# An antibody Fv against a RelE/StbE family toxin

## The starting design and how it sat

The starting design was an antibody Fv modelled against an addiction module toxin of the RelE/StbE family from Eggerthellaceae. Nothing was measured in the lab, so every structure and outcome here is a computed prediction. Residues are numbered sequentially along each chain, without an antibody numbering scheme.

Target sequence: MYRSINSPAFERDVKKCMKKHWDMGSFKAAISAILHSDEEPIPLKYNDHALSGNLQGKRELHVKGRTSDWLIMYEIVDGVVGFARTGGHDDLF

Starting design: VH: QVQLVESGAEVKKPGSSVKVSCKASGGTFSDLIISWVRQAPGRGLEWMGRFDPKYGRTNYAQNFPGRVTITADKSTSTVYMELRSLTSDDTAVYYCAREDILIDMDVWGQGTMVTVSS VL: AIRMTQSPSTLSASVGDRVTITCRASQTILFNLAWYQQKPGKAPKLLIYDAISLQSGVPSRFSGSGSGTEFTLTISSLQPDDFATYYCQQDDHNSDWTFGQGTRLEIK

The predicted pose of the binder on its target:
Amino acid sequence: MYRSINSPAFERDVKKCMKKHWDMGSFKAAISAILHSDEEPIPLKYNDHALSGNLQGKRELHVKGRTSDWLIMYEIVDGVVGFARTGGHDDLF
Amino acid sequence: QVQLVESGAEVKKPGSSVKVSCKASGGTFSDLIISWVRQAPGRGLEWMGRFDPKYGRTNYAQNFPGRVTITADKSTSTVYMELRSLTSDDTAVYYCAREDILIDMDVWGQGTMVTVSS
Amino acid sequence: AIRMTQSPSTLSASVGDRVTITCRASQTILFNLAWYQQKPGKAPKLLIYDAISLQSGVPSRFSGSGSGTEFTLTISSLQPDDFATYYCQQDDHNSDWTFGQGTRLEIK
């Protein structure tokens, strides 16, 4: 399992998701899938994929799958997961 | 419904070791992450470590450097915690608890009293 | 290790009172916090997980709030069965799990 660090923006984003009463159980499961990705592939339901352009090196995952707007943006640098942002697509881009 | 049953109380001498068992029933053993938590008389709770059968992984609390070994026997659905180099400070009730990935320690054993005295 | 500090350490209250217990983490744990109730001679019982989620079978007078470093357990109308010791616990993935020192809730 990877270690991780949270950006200040990610922490603020999480508080916003909690205030909106979003499904934090699904969020916790998605975080766990990312953290265990050093040993087991991320389940396909999360539609995890690399980002490009000015976000090259970062990845995004869909918390509730392809039909969901809830994203987690992260990167893996030197064996550590850095959580950058989370929330709806329009909030992050 | 998962149930956890621990082994009976033990009295140990300083310098020895103790091995407490935790037998699980009512679930699929390979899905049961088992943590160990202890409580000295009149004191708070202290997490000791976990066994995750899905990944074959153990994690040990830094407060017990080199003293704790957690093992399992799938054929008996039993997890074991061994604590070595006992001192009187190790006198406590030792609990096993099931971790759920979405819900914390939601099922607990009844506790095993371990008394360390000369 | 992440230190969890509860306040107050002891609280005296009467049946029907609204009771609030606070838990502070030495660093951010997002929402990775649980609350347990423990009675003498018994194992801890999970009340709240993920800071705000009520465990199945727990009375609705219990509620949790907070995120980041400061968290609160509230009992809206204290019942006789609620006199116990309460512990908060962080379950952050990057650290050893740690508990608060406990809050003993006594009958006034």

The Fv lay across two target helices and the neighbouring strand and loops. In light-chain CDR-L1, T28 and L30 rested against target E11, while F31 sat among target V14, M18, M24 and F27. Light-chain framework residue S67 also touched M18, and light-chain D50 and D91 formed salt bridges with target K28. In CDR-L3, H93 lay against target M1 and L35, and N94 hydrogen-bonded to the backbone of target S4.

Heavy-chain K54 and R57, in CDR-H2, paired with target E40 and E39 respectively, and Y55 leaned on target H36. Heavy-chain L102, in CDR-H3, touched target A29.

Each mutant was made from the best design so far, called the current lead, and compared with it.

## CDR-L1 and the target helices

Replacing F with W at light-chain position 31 was predicted to impair binding severely. F31 had fitted among the nonpolar side chains of target V14, M18, M24 and F27, whereas the mutant could not be placed reliably on the target. Tryptophan is also aromatic, but its larger ring system probably did not fit this patch.

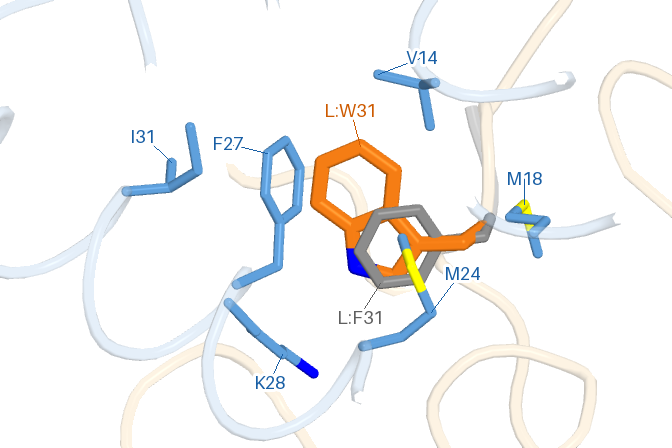
Light-chain F to W at position 31 near target V14, M18, M24, F27, K28 and I31, with the old side chain gray, the new one orange and target residues blue. Only one of the repeated predictions is pictured each time, with dashes for its possible hydrogen bonds; the description keeps to bonds found in a majority of the models.

With L to V at light-chain position 30, the design ranked far lower. L30 had lain against target E11, and the valine version had no dependable docking position. Valine is shorter and branches closer to the backbone, so it may have lost the reach or loop shape that leucine provided.

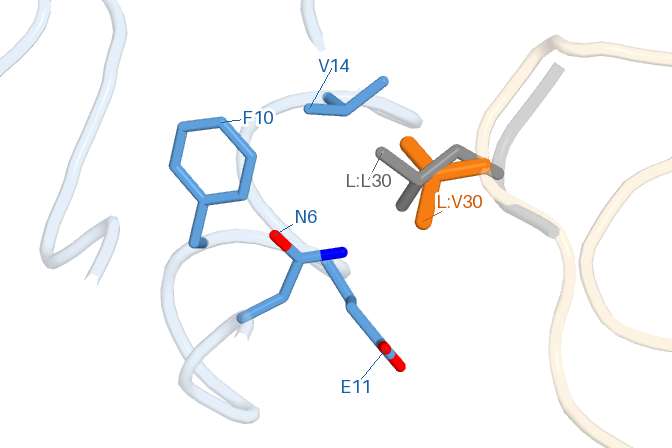
Light-chain L to V at position 30, overlaid on the earlier pose near target N6, F10, E11 and V14.

## The heavy-chain loops and CDR-L3

The next mutant combined Y to L at heavy-chain position 55, R to A at heavy-chain position 57 and T to N at light-chain position 28. It ranked lower. The original residues had contacted target H36, E39 and E11 respectively, and the new complex was too uncertain to read. Alanine cannot keep the salt bridge to E39, a plausible cost, though the three effects could not be separated.

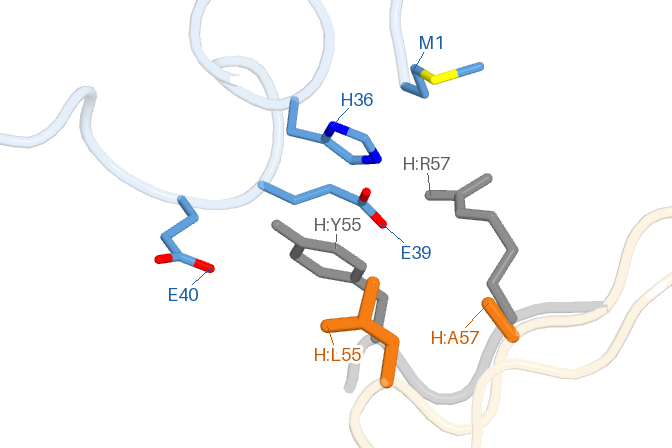
Heavy-chain Y to L at position 55 and R to A at position 57, overlaid on the earlier pose near target M1, H36, E39 and E40.

The replacement of H with F at light-chain position 93 improved the modelled interface. Histidine had touched target M1 and L35. Phenylalanine kept both and also reached K28, I31 and S32 along the target helix, while heavy-chain R57 gained a contact with M1. A fully nonpolar ring appeared to suit this largely hydrophobic surface better than a polar imidazole. This mutant became the current lead.

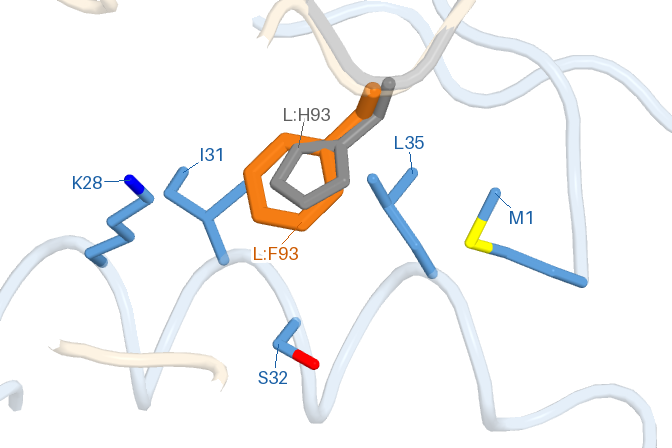
Light-chain H to F at position 93, with target M1, K28, I31, S32 and L35.

Changing L to Y at heavy-chain position 102 gave a design predicted to bind worse. In the current lead, L102 lay against target G25 and A29, and with tyrosine the binding position became uncertain. Such small target residues let a partner come close to the helix, which may have left little room for a bulky ring.

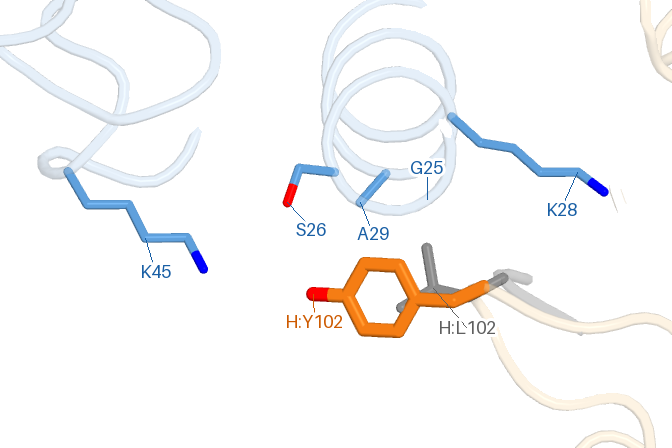
Heavy-chain L to Y at position 102, with target G25, S26, K28, A29 and K45.

Y to L at heavy-chain position 55, together with T to V at light-chain position 28 and I to P at light-chain position 52, made the modelled interface deteriorate sharply. Y55 had been touching target H36, E39 and E40, with a hydrogen bond to E40, while T28 met target E11 and I52 met target M18. No reliable arrangement emerged for the mutant. Leucine cannot make that hydrogen bond and proline may have distorted CDR-L2, but neither was tested alone.

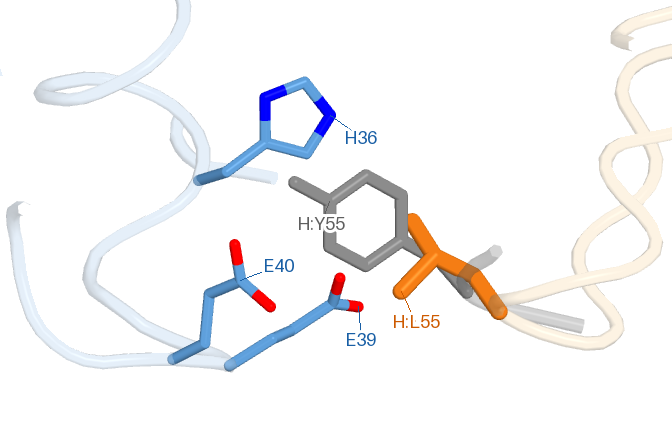
Heavy-chain Y to L at position 55, overlaid on the earlier pose near target H36, E39 and E40.

Another mutant carried Y to R at heavy-chain position 55, I to L at heavy-chain position 101 and S to F at light-chain position 95, and it ranked higher. R55 kept the contact with target H36 and formed a salt bridge with E40 where tyrosine had made a hydrogen bond. L101 only grazed target K28 and S32, whereas isoleucine had rested on S32. Position 95 made no consistent target contact with either residue. A positive charge beside the acidic loop was an attractive explanation, though an unproven one. All three replacements passed into the current lead.

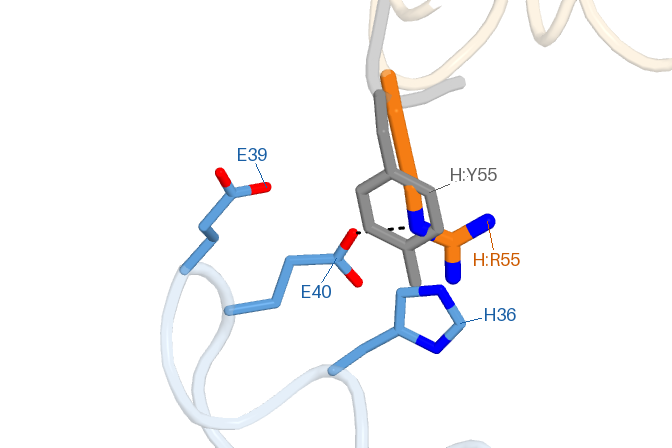
Heavy-chain Y to R at position 55, with target H36, E39 and E40.

## The light-chain loops and their heavy-chain neighbours

Pairing L to P at heavy-chain position 101 with L to V at light-chain position 30 was predicted to weaken binding greatly. L101 had been marginal against target K28 and S32, L30 had rested on target E11, and the mutant found no convincing placement. V30 had already caused a large drop by itself, so it may have been enough here, leaving the effect of proline unknown.

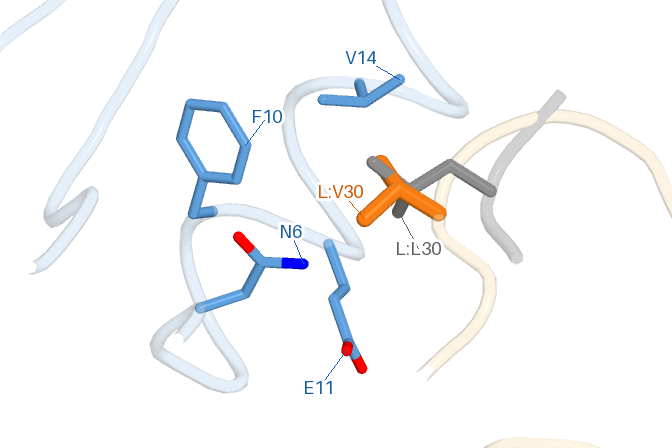
Light-chain L to V at position 30, with target N6, F10, E11 and V14.

I to R at light-chain position 52 left the ranking essentially unchanged. I52 had no persistent target contact in this lead. Arginine lay against target M18 and hydrogen-bonded to its backbone, and heavy-chain L101 settled onto target S32. The cost of ordering a flexible, charged side chain may have offset these added contacts. The current lead kept isoleucine.

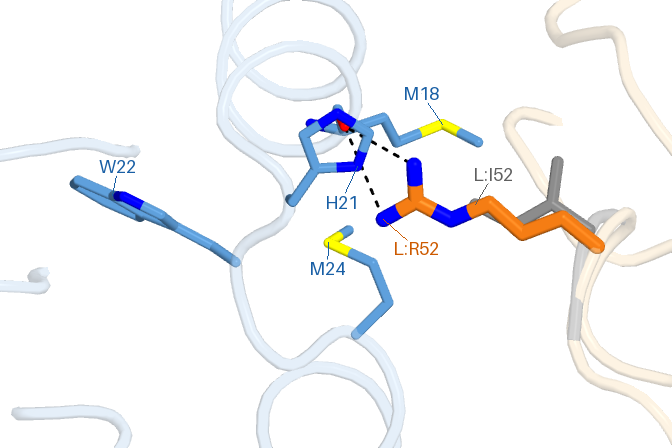
Light-chain I to R at position 52, with target M18, H21, W22 and M24.

A mutant with N to T at light-chain position 32 and F to Y at light-chain position 93 ranked much lower. N32 had only brushed target K28, while F93 had covered the surface from target M1 to L35. The mutant's position on the target was unresolved. Tyrosine's hydroxyl may have been hard to bury at that site, although threonine could also have contributed.

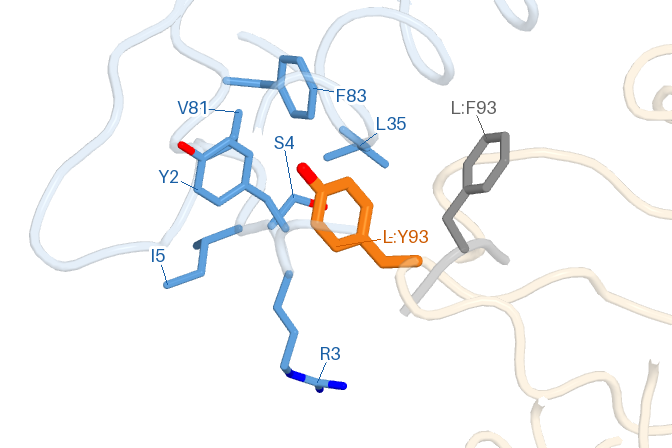
Light-chain F to Y at position 93, overlaid on the earlier pose near target Y2, R3, S4, I5, L35, V81 and F83.

The modelled interface deteriorated greatly with R to K at heavy-chain position 57, F to M at light-chain position 31 and F to L at light-chain position 93. K57 preserved the salt bridge to target E39. M31 still touched target M18, M24, F27 and K28 but lost V14, and L93 kept target M1, S32 and L35 but lost K28 and I31. Each replacement was conservative, yet the thinner packing suggested that hydrophobicity alone could not stand in for the shape of the phenyl rings.

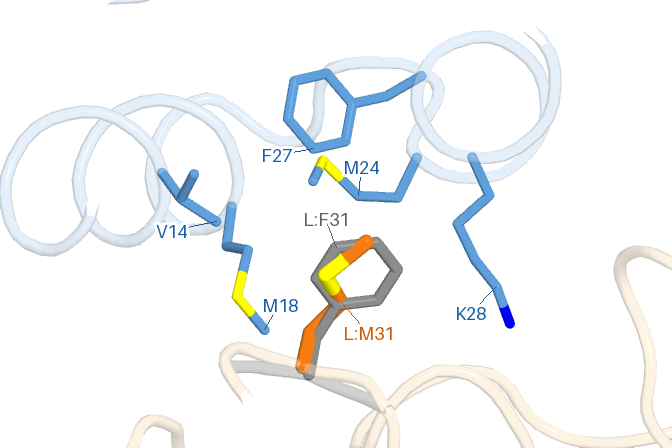
Light-chain F to M at position 31, with target V14, M18, M24, F27 and K28.

With L to S at light-chain position 30 and D to Y at light-chain position 91, the design was predicted to bind far worse. Where leucine had rested on target E11, serine only skimmed N6, E11 and V14, and light-chain T28 also lost E11. Y91 exchanged a salt bridge with target K28 for a glancing contact. Light-chain N32 gained a hydrogen bond to K28, which apparently did not make up for the lost packing and charge pairing.

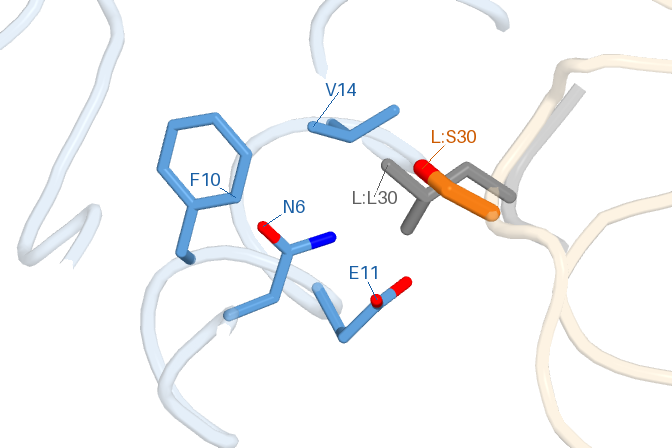
Light-chain L to S at position 30, with target N6, F10, E11 and V14.

Combining R to W at heavy-chain position 55, D to I at light-chain position 91 and F to T at light-chain position 93 lowered the ranking steeply. The replacements removed the charges that had paired with target E40 and K28, along with the ring that lay on target I31 and L35. The mutant had no trustworthy bound arrangement, and any of these losses could have been responsible.

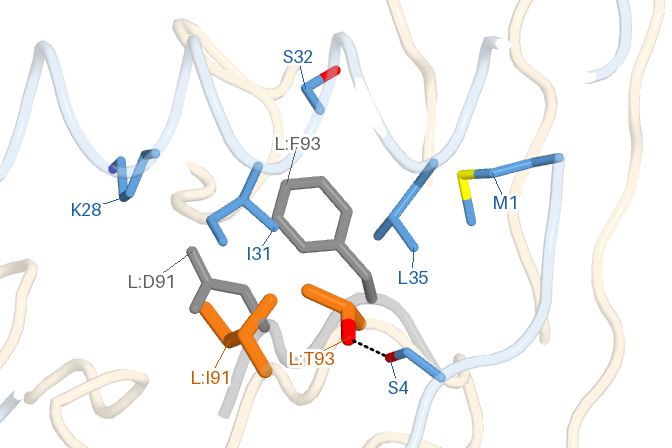
Light-chain F to T at position 93 and D to I at position 91, with target M1, S4, K28, I31, S32 and L35.

I to T at heavy-chain position 103 and N to L at light-chain position 32 were together predicted to improve binding. Position 103 stayed out of regular contact with the target. L32 packed against target K28, which asparagine had hardly reached, although light-chain F31 lost its contact with target V14. Lysine has a long hydrocarbon stem beneath its charged tip, and leucine may have covered it well, but an indirect effect of T103 could not be excluded. Both replacements were carried into the current lead.

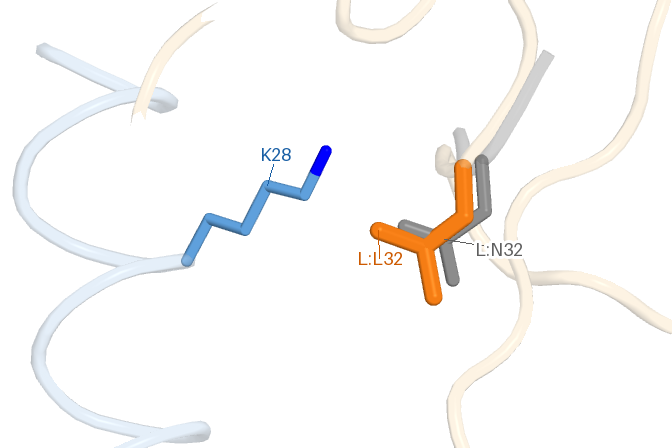
Light-chain N to L at position 32, with target K28.

## The edges of the interface

A mutant with R to T at heavy-chain position 55 and N to Q at light-chain position 94 was predicted to bind much worse. R55 had packed against and hydrogen-bonded to target H36 while pairing with E40. N94 had hydrogen-bonded to target S4 and, through its own backbone, to R3. The new complex could not be modelled with confidence. Threonine lacks arginine's reach and charge, and glutamine's extra carbon may have misaligned the bonds to the strand.

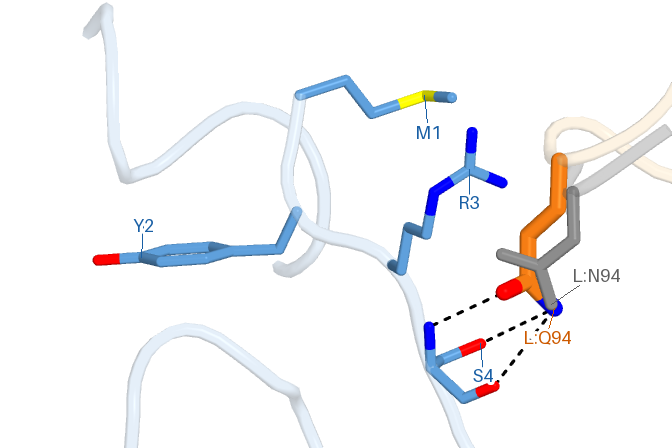
Light-chain N to Q at position 94, with target M1, Y2, R3 and S4.

After L to Q at light-chain position 32 and I to F at light-chain position 52, the modelled interface deteriorated. Q32 still lay against target K28, and F52 added target M24 to the M18 contact that isoleucine made in this lead. Light-chain T28 lost target E11. The contacts did not clearly explain the drop, though polar glutamine may have been a poorer cover for the lysine stem.

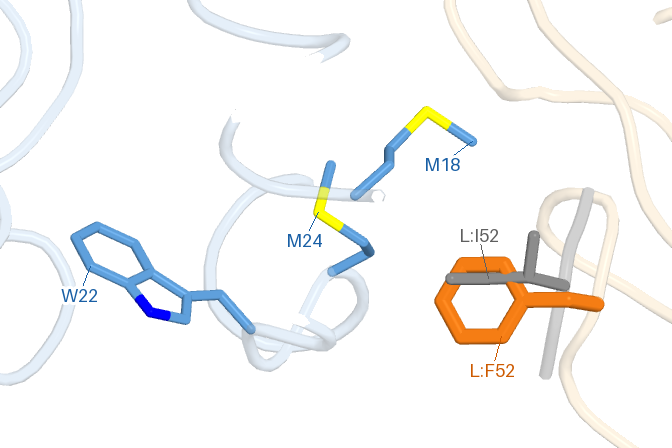
Light-chain I to F at position 52, with target M18, W22 and M24.

R to D at heavy-chain position 55, made with F to D at light-chain position 95, ranked far lower. D55 kept none of arginine's interactions with target H36 and E40, position 95 still had no lasting target contact, and the Fv docked differently. Repulsion between D55 and target E39 and E40 was a likely contributor, although D95 also added negative charge.

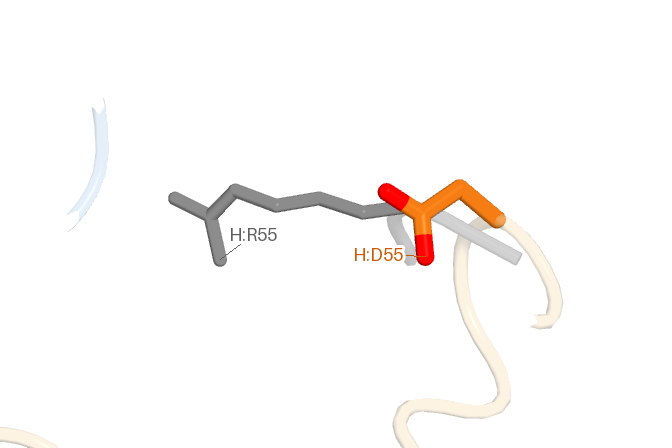
Heavy-chain R to D at position 55, with the old binder overlaid on the new pose and no target residue near enough to draw.

## The best design

The best design was the lead that gained heavy-chain T103 and light-chain L32. It also carried heavy-chain R55 and L101 and light-chain F93 and F95. It ranked far higher than the starting design, and its interface was predicted with confidence.

Final design: VH: QVQLVESGAEVKKPGSSVKVSCKASGGTFSDLIISWVRQAPGRGLEWMGRFDPKRGRTNYAQNFPGRVTITADKSTSTVYMELRSLTSDDTAVYYCAREDLLTDMDVWGQGTMVTVSS VL: AIRMTQSPSTLSASVGDRVTITCRASQTILFLLAWYQQKPGKAPKLLIYDAISLQSGVPSRFSGSGSGTEFTLTISSLQPDDFATYYCQQDDFNFDWTFGQGTRLEIK

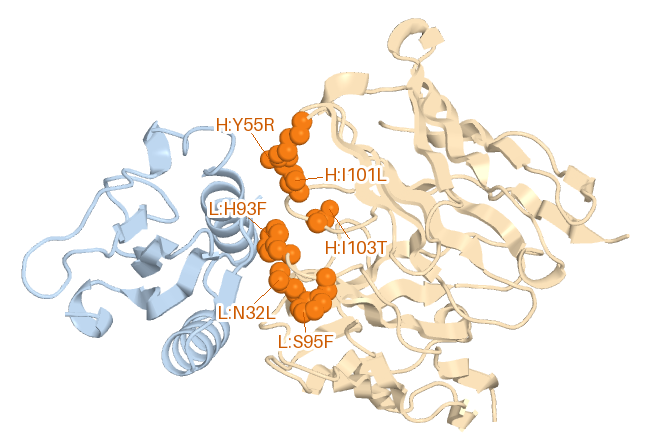
The whole final complex, with the target pale blue, the binder pale orange and side chains that differ from the start as orange spheres.

## What the predictions favored against this target

The predictions favored phenylalanine at two hydrophobic sites: light-chain position 31, against target M18, M24 and F27, and light-chain position 93, against target M1, I31 and L35. Leucine was preferred at light-chain position 30, beside target N6 and E11, and at heavy-chain position 102, close to target G25.

Target K28 was best served by acidic partners for its charge (light-chain D50 and D91, and heavy-chain D104) and nonpolar packing along its side chain (light-chain F31, L32 and F93). The acidic loop at target E39 and E40 was matched by arginines at heavy-chain positions 57 and 55, and light-chain N94 supplied hydrogen bonds to target R3 and S4. Some of these preferences rested only on combined replacements.

The clearest things to avoid were tryptophan at light-chain position 31, valine at light-chain position 30 and tyrosine at heavy-chain position 102. Combined mutants also argued against giving up F93 or D91 in the light chain, or placing negative charge beside the acidic loop. Extra contacts from light-chain position 52 brought no predicted gain, so close fit and matched charge appeared to matter more than simply touching more of the target.